Designing a minibinder against a rhodanese-like domain

The target is a rhodanese-like domain-containing protein from Myxococcota, or possibly one domain of it: MRDLVHTYFHLPERLDRKTVRELKRRVRAGEVVLVDLRPAEEHAAGHPSGAIHAPADALDAHLDAIPADREVVAFCRGRFCVVAEEGTRRLREAGLSATNLGASPAHLMRFGYPAEAALRPARVTEASD

The starting design is an 81-residue minibinder: QLSKEEKKIKNFLFESLFKILKKNAKKELSEKEIKEVVEKATEMFEKKGKNPKYVFSNLYYEAWKFGVSDETIDLIDEELE

Co-folded model of the target and the binder:
């Protein structure tokens, strides 16, 4: 397992609690914005407080909603998320100062990042099974 | 179609991910549901150019769809180290 994983991924380190606390401070200070690359159903079910929703499969249509004057930290589902790697590259191609968080919302919340669910204007998918 | 080596990789991924979910999600998913999650995740190997990274990427989404808690998803991520 590990040999194949190391071969196919550039494995970022897991974020520790100190790093999550610093991220939270920087977001509150307006230095960083979080961008949620996940589909609408996941975003609506819960996301880090203040994250901008820009789903990867429609990212070009959401670029105008992302502030260009600060660091962008994009996330999807965790360290092994190709969607986050590809989405971050696309954000950089659009001229944004973007990095891949390398962690899931679950990881951030486990380490004390505040969560927000479905408080945004409704683009919540009705198709849940 | 999968080569002999690619079949070995897919089977290894299936068995490894099944064990990880059984260990970490057994209170949240039945054994049948664990099998379904892992089957859907490992299907991405064939669908996405026979690259294991898409299997891992989709595993979290499938577990979430079946109702696995955020805490358990993060524990699964720890096991993939």
């Amino acid at each position: 397992m590990r040999d194949l994983v190391h071969t196919y991924f550039h494995l970022p380190e897991r974020l520790d609690r100190k790093t999550v606390r610093e991220l939270k401070r920087r977001v509150r200070a307006g230095e960083v914005v979080l961008v949620d690359l996940r589909p609408a159903e996941e975003h609506a079910a819960g996301h880090p407080s203040g994250a901008i929703h820009a789903p990867a499969d429609a990212l070009d249509a959401h670029l105008d909603a992302i502030p260009a004057d600060r660091e962008v930290v994009a996330f999807c589902r965790g360290r092994f998320c190709v969607v986050a790697e590809e989405g971050t590259r696309r954000l950089r191609e659009a001229g944004l100062s973007a990095t891949n968080l390398g962690a899931s919302p679950a990881h951030l919340m486990r380490f004390g990042y505040p969560a927000e669910a479905a408080l945004r204007p409704a683009r919540v998918t009705e198709a849940s099974d | 179609q999968l080569s002999k080596e690619e079949k070995k990789i897919k089977n290894f991924l299936f068995e490894s991910l099944f064990k990880i979910l059984k260990k970490n999600a057994k209170k949240e998913l039945s054994e049948k549901e664990i099998k379904e999650v892992v089957e859907k995740a490992t299907e991405m190997f064939e669908k996405k150019g026979k690259n294991p990274k898409y299997v891992f990427s989709n595993l979290y989404y499938e577990a979430w769809k079946f109702g696995v808690s955020d805490e358990t998803i993060d524990l699964i991520d720890e096991e993939l180290e």

The site includes a largely hydrophobic patch formed by the target's Met1, Leu4, Val5, Tyr8, Phe9, Phe80 and Val82, and a basic region with its Arg14, Arg79 and Arg110. The binder meets it mainly through helices 3 and 4. No experiment stands behind these structures or binding outcomes; all are computed predictions. Each design is made from, and compared with, the best so far, called the template. Mutations are always in the binder.

The first design has phenylalanine in place of Tyr54 and tyrosine in place of Glu81. Tyr54, in helix 3, rests on target Val82, and the terminal Glu81 forms a salt bridge with target Arg14. The predicted verdict is that the pair is inconsequential, so the template stays. Phe54 keeps the valine contact, while Tyr81 lies against target Leu11 and Arg79, perhaps making up for the lost bridge.

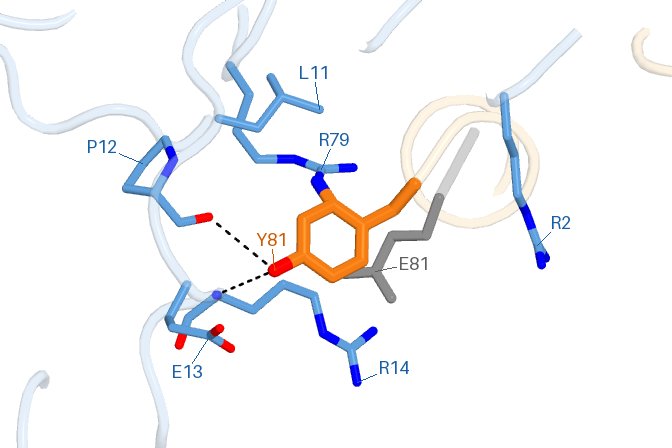
Tyrosine in place of Glu81 near target Leu11, Arg14 and Arg79, with the old side chain gray, the new one orange and target residues blue. Only one of the repeated predictions is pictured each time, with dashes for its possible hydrogen bonds; some don't hold up in repeat predictions, and the text doesn't count them.

Next come threonine in place of Lys53, tryptophan in place of Asp77 and phenylalanine in place of Leu80. Lys53, in helix 3, touches target Phe9 and Val82. In helix 4, Asp77 pairs with target Arg14 and Arg79, and Leu80 meets target Phe80. Against the template, the computed outcome is a loss. No reliable bound structure emerges, and the blame cannot be divided among the three.

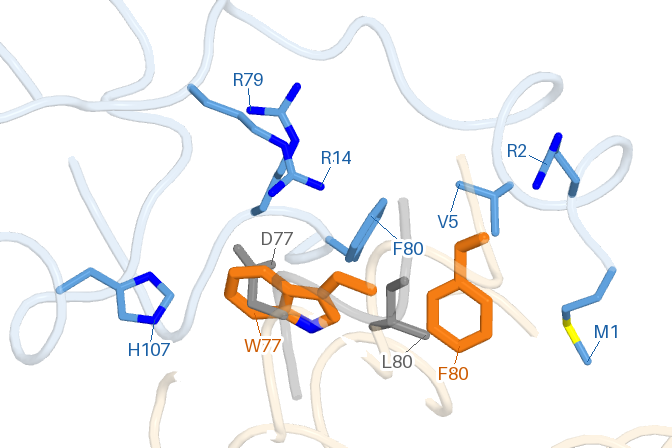
Tryptophan in place of Asp77 and phenylalanine in place of Leu80, near target Arg14, Arg79 and Phe80.

The third design puts aspartate in place of Phe56, a helix 3 residue lying against target Phe9 and Phe80. Modelled engagement of the target wanes. The binder's placement is uncertain, but a carboxylate is probably a poor substitute for a ring among aromatic neighbors.

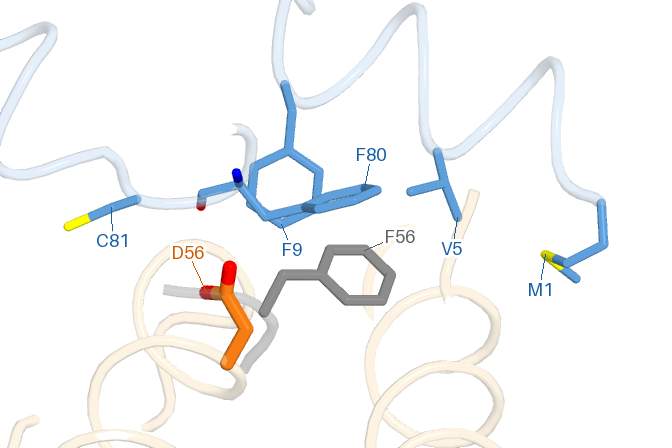
Aspartate in place of Phe56, near target Val5, Phe9 and Phe80.

Isoleucine in place of Leu75 alters a helix 4 residue that only grazes target Arg110. Computed binding is essentially unaltered, and the mutation is not kept. Ile75 is just as peripheral, although the binder shifts and helix 1 picks up contacts with target Leu4 and Val5.

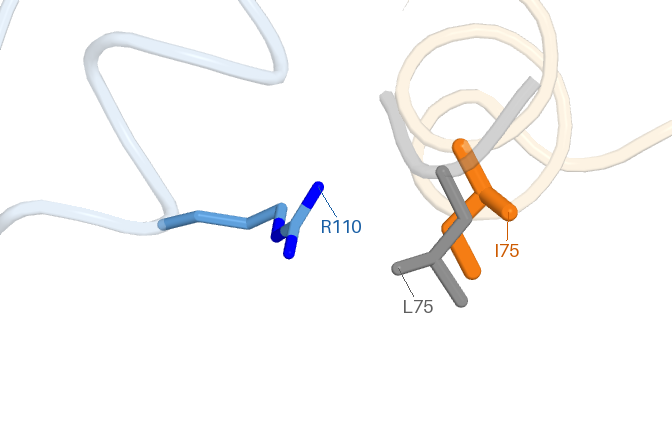
Isoleucine in place of Leu75, near target Arg110.

Now take glutamate in place of Lys53 with phenylalanine in place of Tyr54. Both old residues touch target Val82, and the lysine also touches target Phe9. This variant loses predicted affinity and has no dependable bound arrangement. Since Phe54 was tolerated earlier, suspicion falls on the charge reversal, which may be repelled by target Glu85 and Glu86.

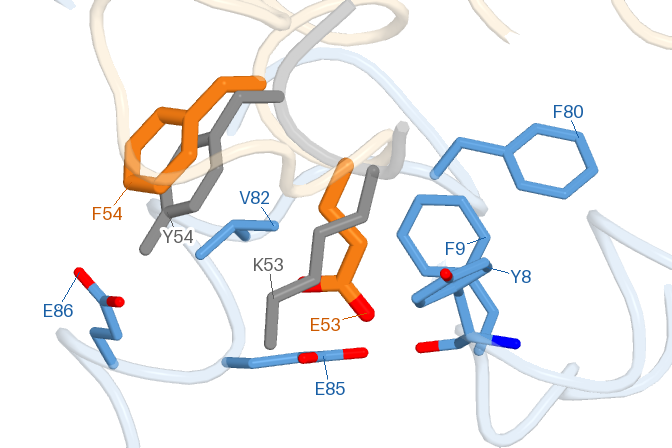
Glutamate in place of Lys53 and phenylalanine in place of Tyr54, overlaid on the template's pose near target Val82, Glu85 and Glu86.

The sixth design has tyrosine in place of Asn51, a loop residue without a lasting contact, and phenylalanine in place of Asp77, the partner of target Arg14 and Arg79. Introducing them is expected to lower binding. The complex is not modelled with confidence, though removing the acid is a plausible cause.

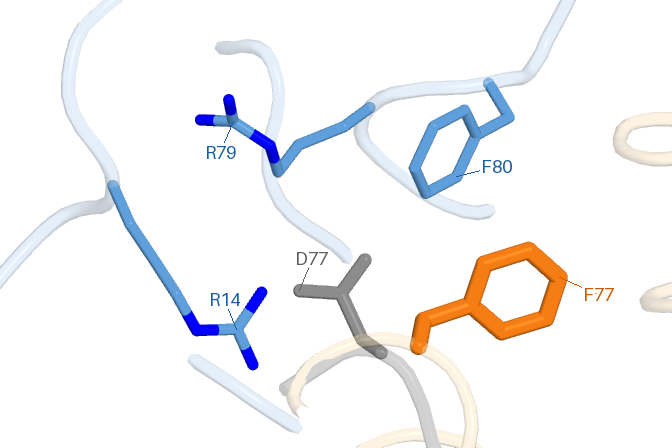
Phenylalanine in place of Asp77, near target Arg14, Arg79 and Phe80.

Lysine in place of Asp77 changes that same salt-bridging residue alone. The computed verdict is that it is detrimental. With no trustworthy structure, we can only infer that a positive charge sits badly beside the target's arginines.

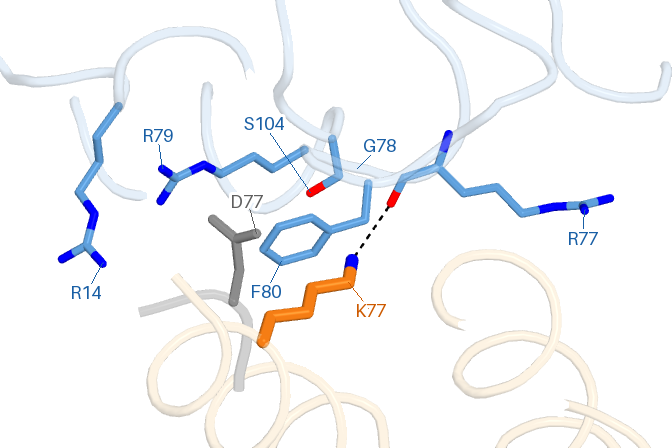
Lysine in place of Asp77, near target Arg14, Arg77 and Arg79.

The eighth design puts serine in place of Leu80, which leans on target Phe80. The predicted outcome is a loss relative to the template. The new contacts are uncertain, but serine is probably too small and polar to cover the ring.

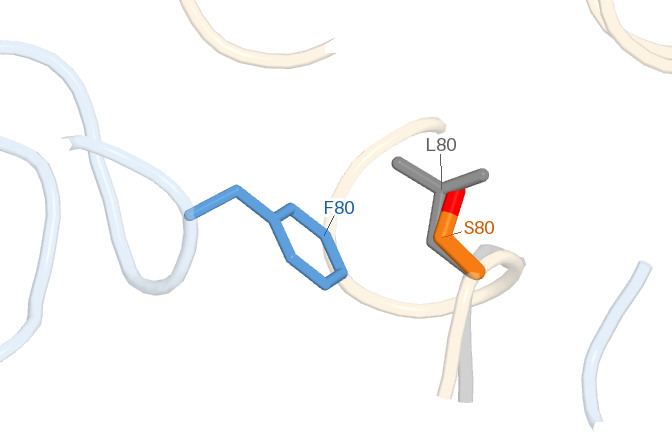
Serine in place of Leu80, beside target Phe80.

Glutamate in place of Leu80 offers target Phe80 a longer, charged neighbor. Modelled engagement weakens here too, again without a settled placement. Together, these two designs suggest that the position needs hydrophobic character.

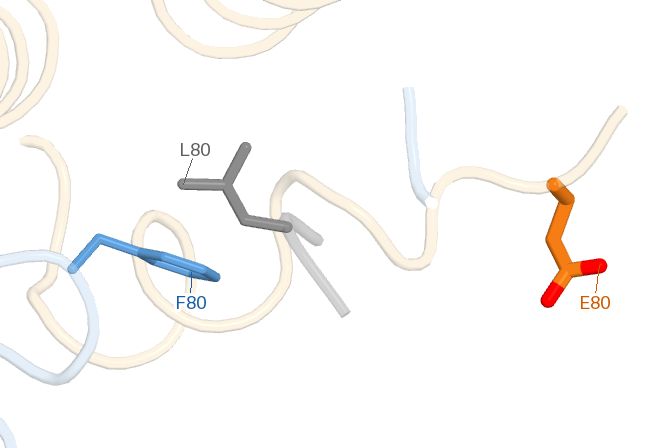
Glutamate in place of Leu80, overlaid on the template's pose beside target Phe80.

The tenth design has phenylalanine in place of Ile9, a helix 1 residue with no consistent target contact. The computation gives much tighter binding, and this becomes the template. The binder's new Phe9 lies against target Leu4, apparently reaching hydrophobic surface that isoleucine could not hold. Elsewhere, binder Leu17 meets target Met1 and binder Lys53 hydrogen-bonds to the backbone of target Tyr8, while binder Phe56 leaves target Phe80. Part of the benefit may come from this resettling.

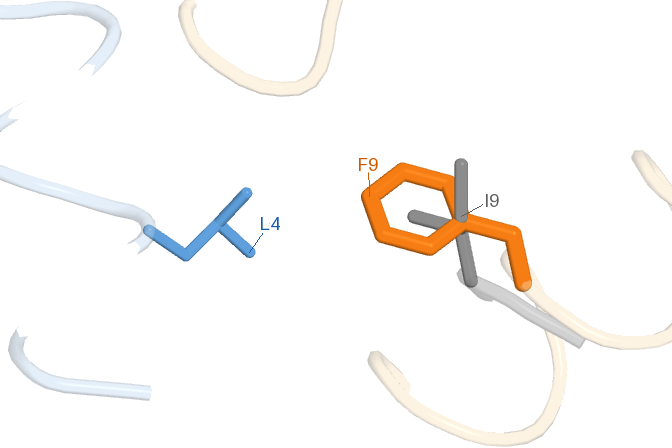
Phenylalanine in place of Ile9, beside target Leu4.

Next are alanine in place of Asp74 and glycine in place of Glu81. Asp74, in helix 4, bridges to target Arg14 and Arg110 and hydrogen-bonds to target His107. Glu81 now touches target Arg14 and pairs with target Arg79. The variant roughly keeps its predicted affinity and is not adopted. Ala74 still contacts target His107, Gly81 makes a backbone hydrogen bond to target His6, and binder Asp77 picks up target Arg14, which may compensate.

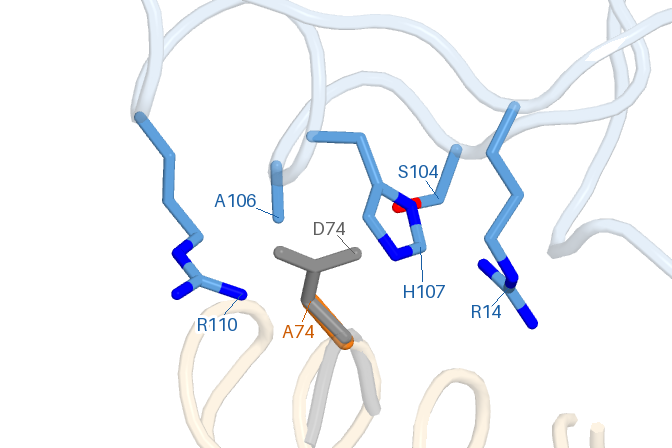
Alanine in place of Asp74, near target Arg14, His107 and Arg110.

The twelfth design has leucine in place of the binder's Phe9, which touches target Leu4, and methionine in place of Glu81, the neighbor of target Arg14 and Arg79. Introducing them is predicted to lower binding sharply. Leu9 has no stable contact, and binder Lys53 lets go of target Tyr8, although Met81 finds target Arg2, His6 and Leu11. Because position 81 has tolerated other changes, the missing ring is the likelier cause.

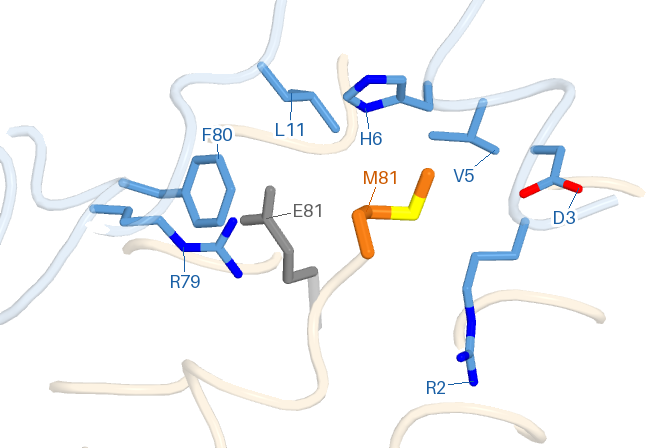
Methionine in place of Glu81, near target Arg2, His6 and Leu11.

Consider asparagine in place of Asp77 with lysine in place of Glu78. In the template, Asp77 lies against target Gly78 and hydrogen-bonds to the backbone of target Arg79, while Glu78 bridges to target Arg14 and Arg110. The prediction judges the pair detrimental. Asn77 touches target Phe80 instead, and Lys78 brings a positive charge close to target Arg14. Lost pairing and repulsion may both contribute.

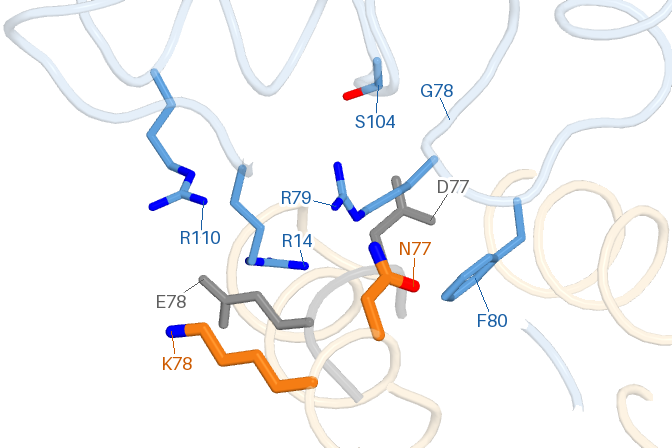
Asparagine in place of Asp77 and lysine in place of Glu78, near target Arg14, Arg79 and Arg110.

The fourteenth design puts tyrosine in place of Glu71 and glutamate in place of Leu75, both in helix 4. Glu71 only brushes target Ala106, and Leu75 has no regular partner. The computed outcome is a gain, and both mutations join the template. Tyr71 spreads over target Ala106, Arg110 and Leu119, and Glu75 forms a salt bridge with that arginine. Added packing, complementary charge or both could be responsible.

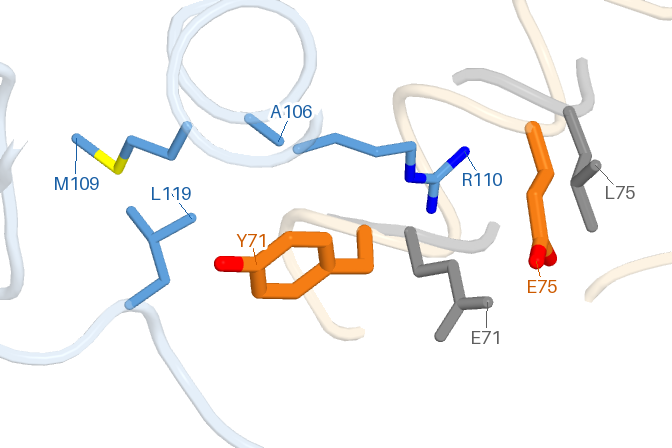
Tyrosine in place of Glu71 and glutamate in place of Leu75, near target Ala106, Arg110 and Leu119.

Next come methionine in place of Lys10, which has no steady partner from helix 1, and methionine in place of Leu80, now nestled among target Met1, Val5 and Phe80. Modelled engagement falls steeply. No credible complex is obtained, so contacts cannot explain the drop.

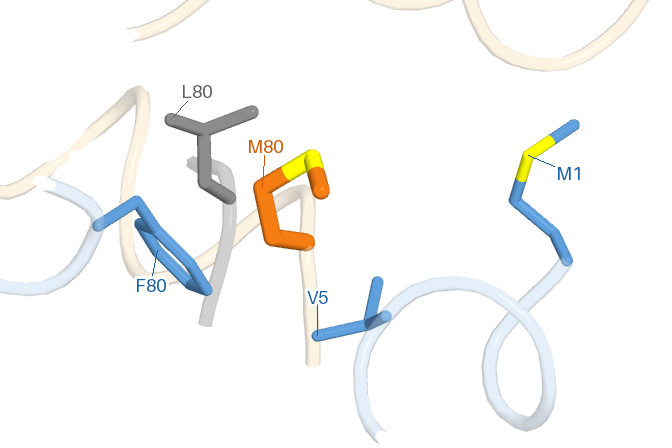
Methionine in place of Leu80, near target Met1, Val5 and Phe80.

The sixteenth design has valine in place of Ser57, serine in place of Asp74 and glutamine in place of Glu78. Ser57, in helix 3, hydrogen-bonds to the backbone of target Val82, and both acids pair with target Arg14 and Arg110. Computed binding is much weaker. Val57 touches target Cys81 and Val82 without that bond, Ser74 hydrogen-bonds to target Arg110, and Gln78 scarcely reaches either arginine. Neutralizing both acids is a likely cost, though the valine may share the blame.

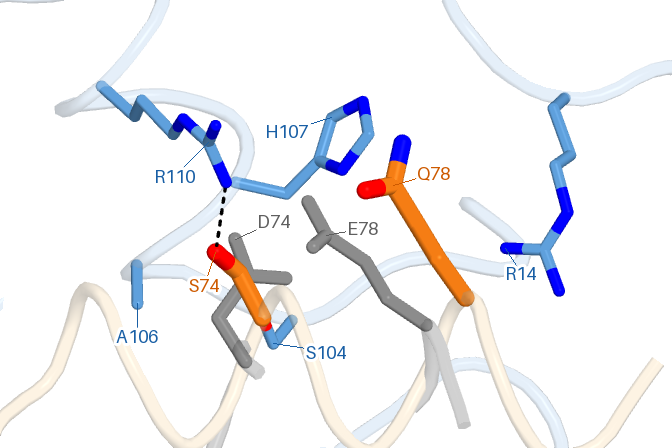
Serine in place of Asp74 and glutamine in place of Glu78, near target Arg14, His107 and Arg110.

Another design combines alanine in place of Ser69, asparagine in place of Asp74 and methionine in place of Asp77. Ser69, in a loop, touches target Ala122, Asp74 pairs with target Arg14 and Arg110, and Asp77 holds the backbone of target Arg79. The variant loses a great deal of predicted affinity. Its placement is unresolved, but removing two acids from helix 4 is again a plausible reason.

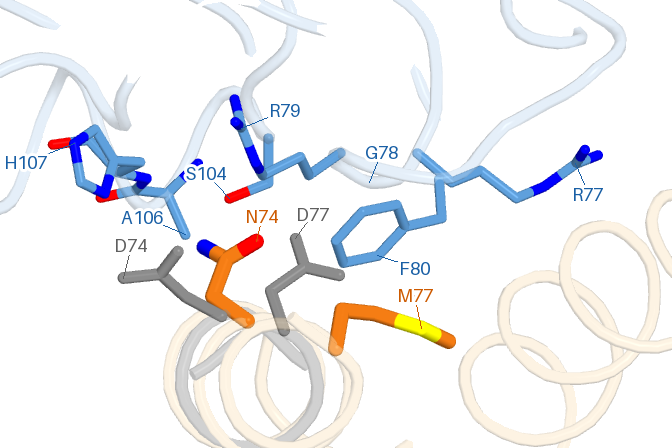
Asparagine in place of Asp74 and methionine in place of Asp77, overlaid on the template's pose near target Arg79, Ser104 and His107.

The eighteenth design has lysine in place of Tyr61, glutamine in place of Glu62 and methionine in place of Leu80. In helix 3, Tyr61 rests on target Arg77 and Glu62 has no persistent contact, while Leu80 touches target Met1, Val5 and Phe80. Introducing the three is expected to raise binding, and they are carried forward. Lys61 and Met80 keep the old partners, Gln62 gains none, and binder Tyr71 loses its packing against target Arg110, so the contacts do not explain the gain. Met80 is evidently acceptable here, which casts suspicion on Met10 in the earlier pair without proving the case.

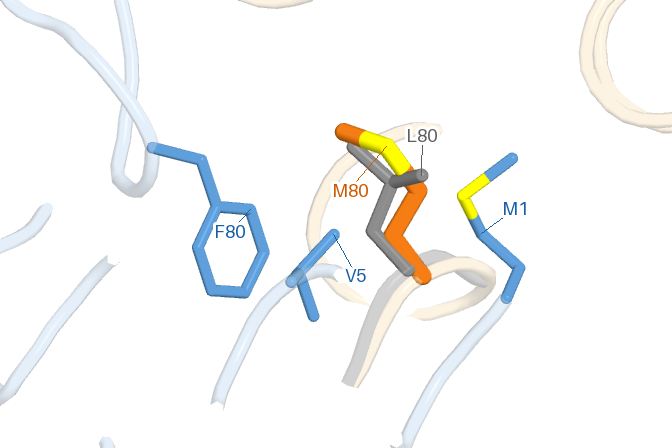
Methionine in place of Leu80, near target Met1, Val5 and Phe80.

This last design is the best overall and is predicted to bind far better than the start. It carries Phe9, Lys61, Gln62, Tyr71, Glu75 and Met80: QLSKEEKKFKNFLFESLFKILKKNAKKELSEKEIKEVVEKATEMFEKKGKNPKYVFSNLYKQAWKFGVSDYTIDEIDEEME

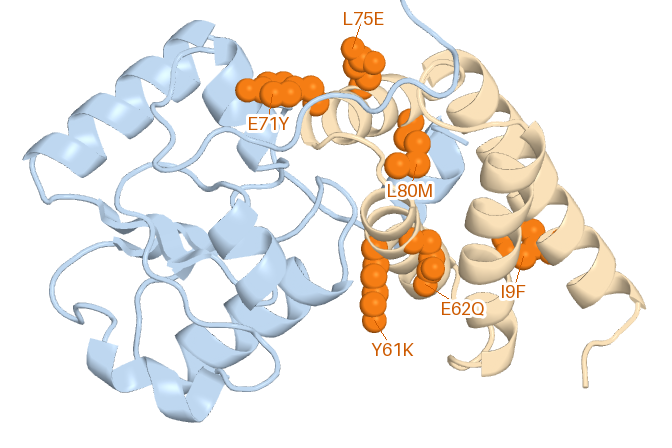
The final complex, with the target pale blue, the binder pale orange and side chains that differ from the start as orange spheres.

On the target's hydrophobic patch, the predictions favor an aromatic ring at binder position 9 to reach target Leu4, the only gain traced to a single mutation. They also favor keeping binder Phe56, and leucine or methionine at binder position 80 against target Met1, Val5 and Phe80. Binder Lys53 and Ser57 add hydrogen bonds to the target backbone, and that lysine pairs with target Glu85. Binder Tyr60 and Trp64 make broad contacts but were never varied.

Opposite the target's arginines, the predictions favor an acidic helix 4, with Asp74, Asp77 and Glu78 joined by the pair Tyr71 and Glu75. Not every contact appears essential, since designs changing binder Tyr54 or Asp74 together with Glu81 are computed to hold their ground. The predictions disfavor an acid at binder position 56 or 80, serine at 80, lysine at 77 and, less certainly, reversing the charge at 53 or 78 or removing two helix 4 acids that face the arginines.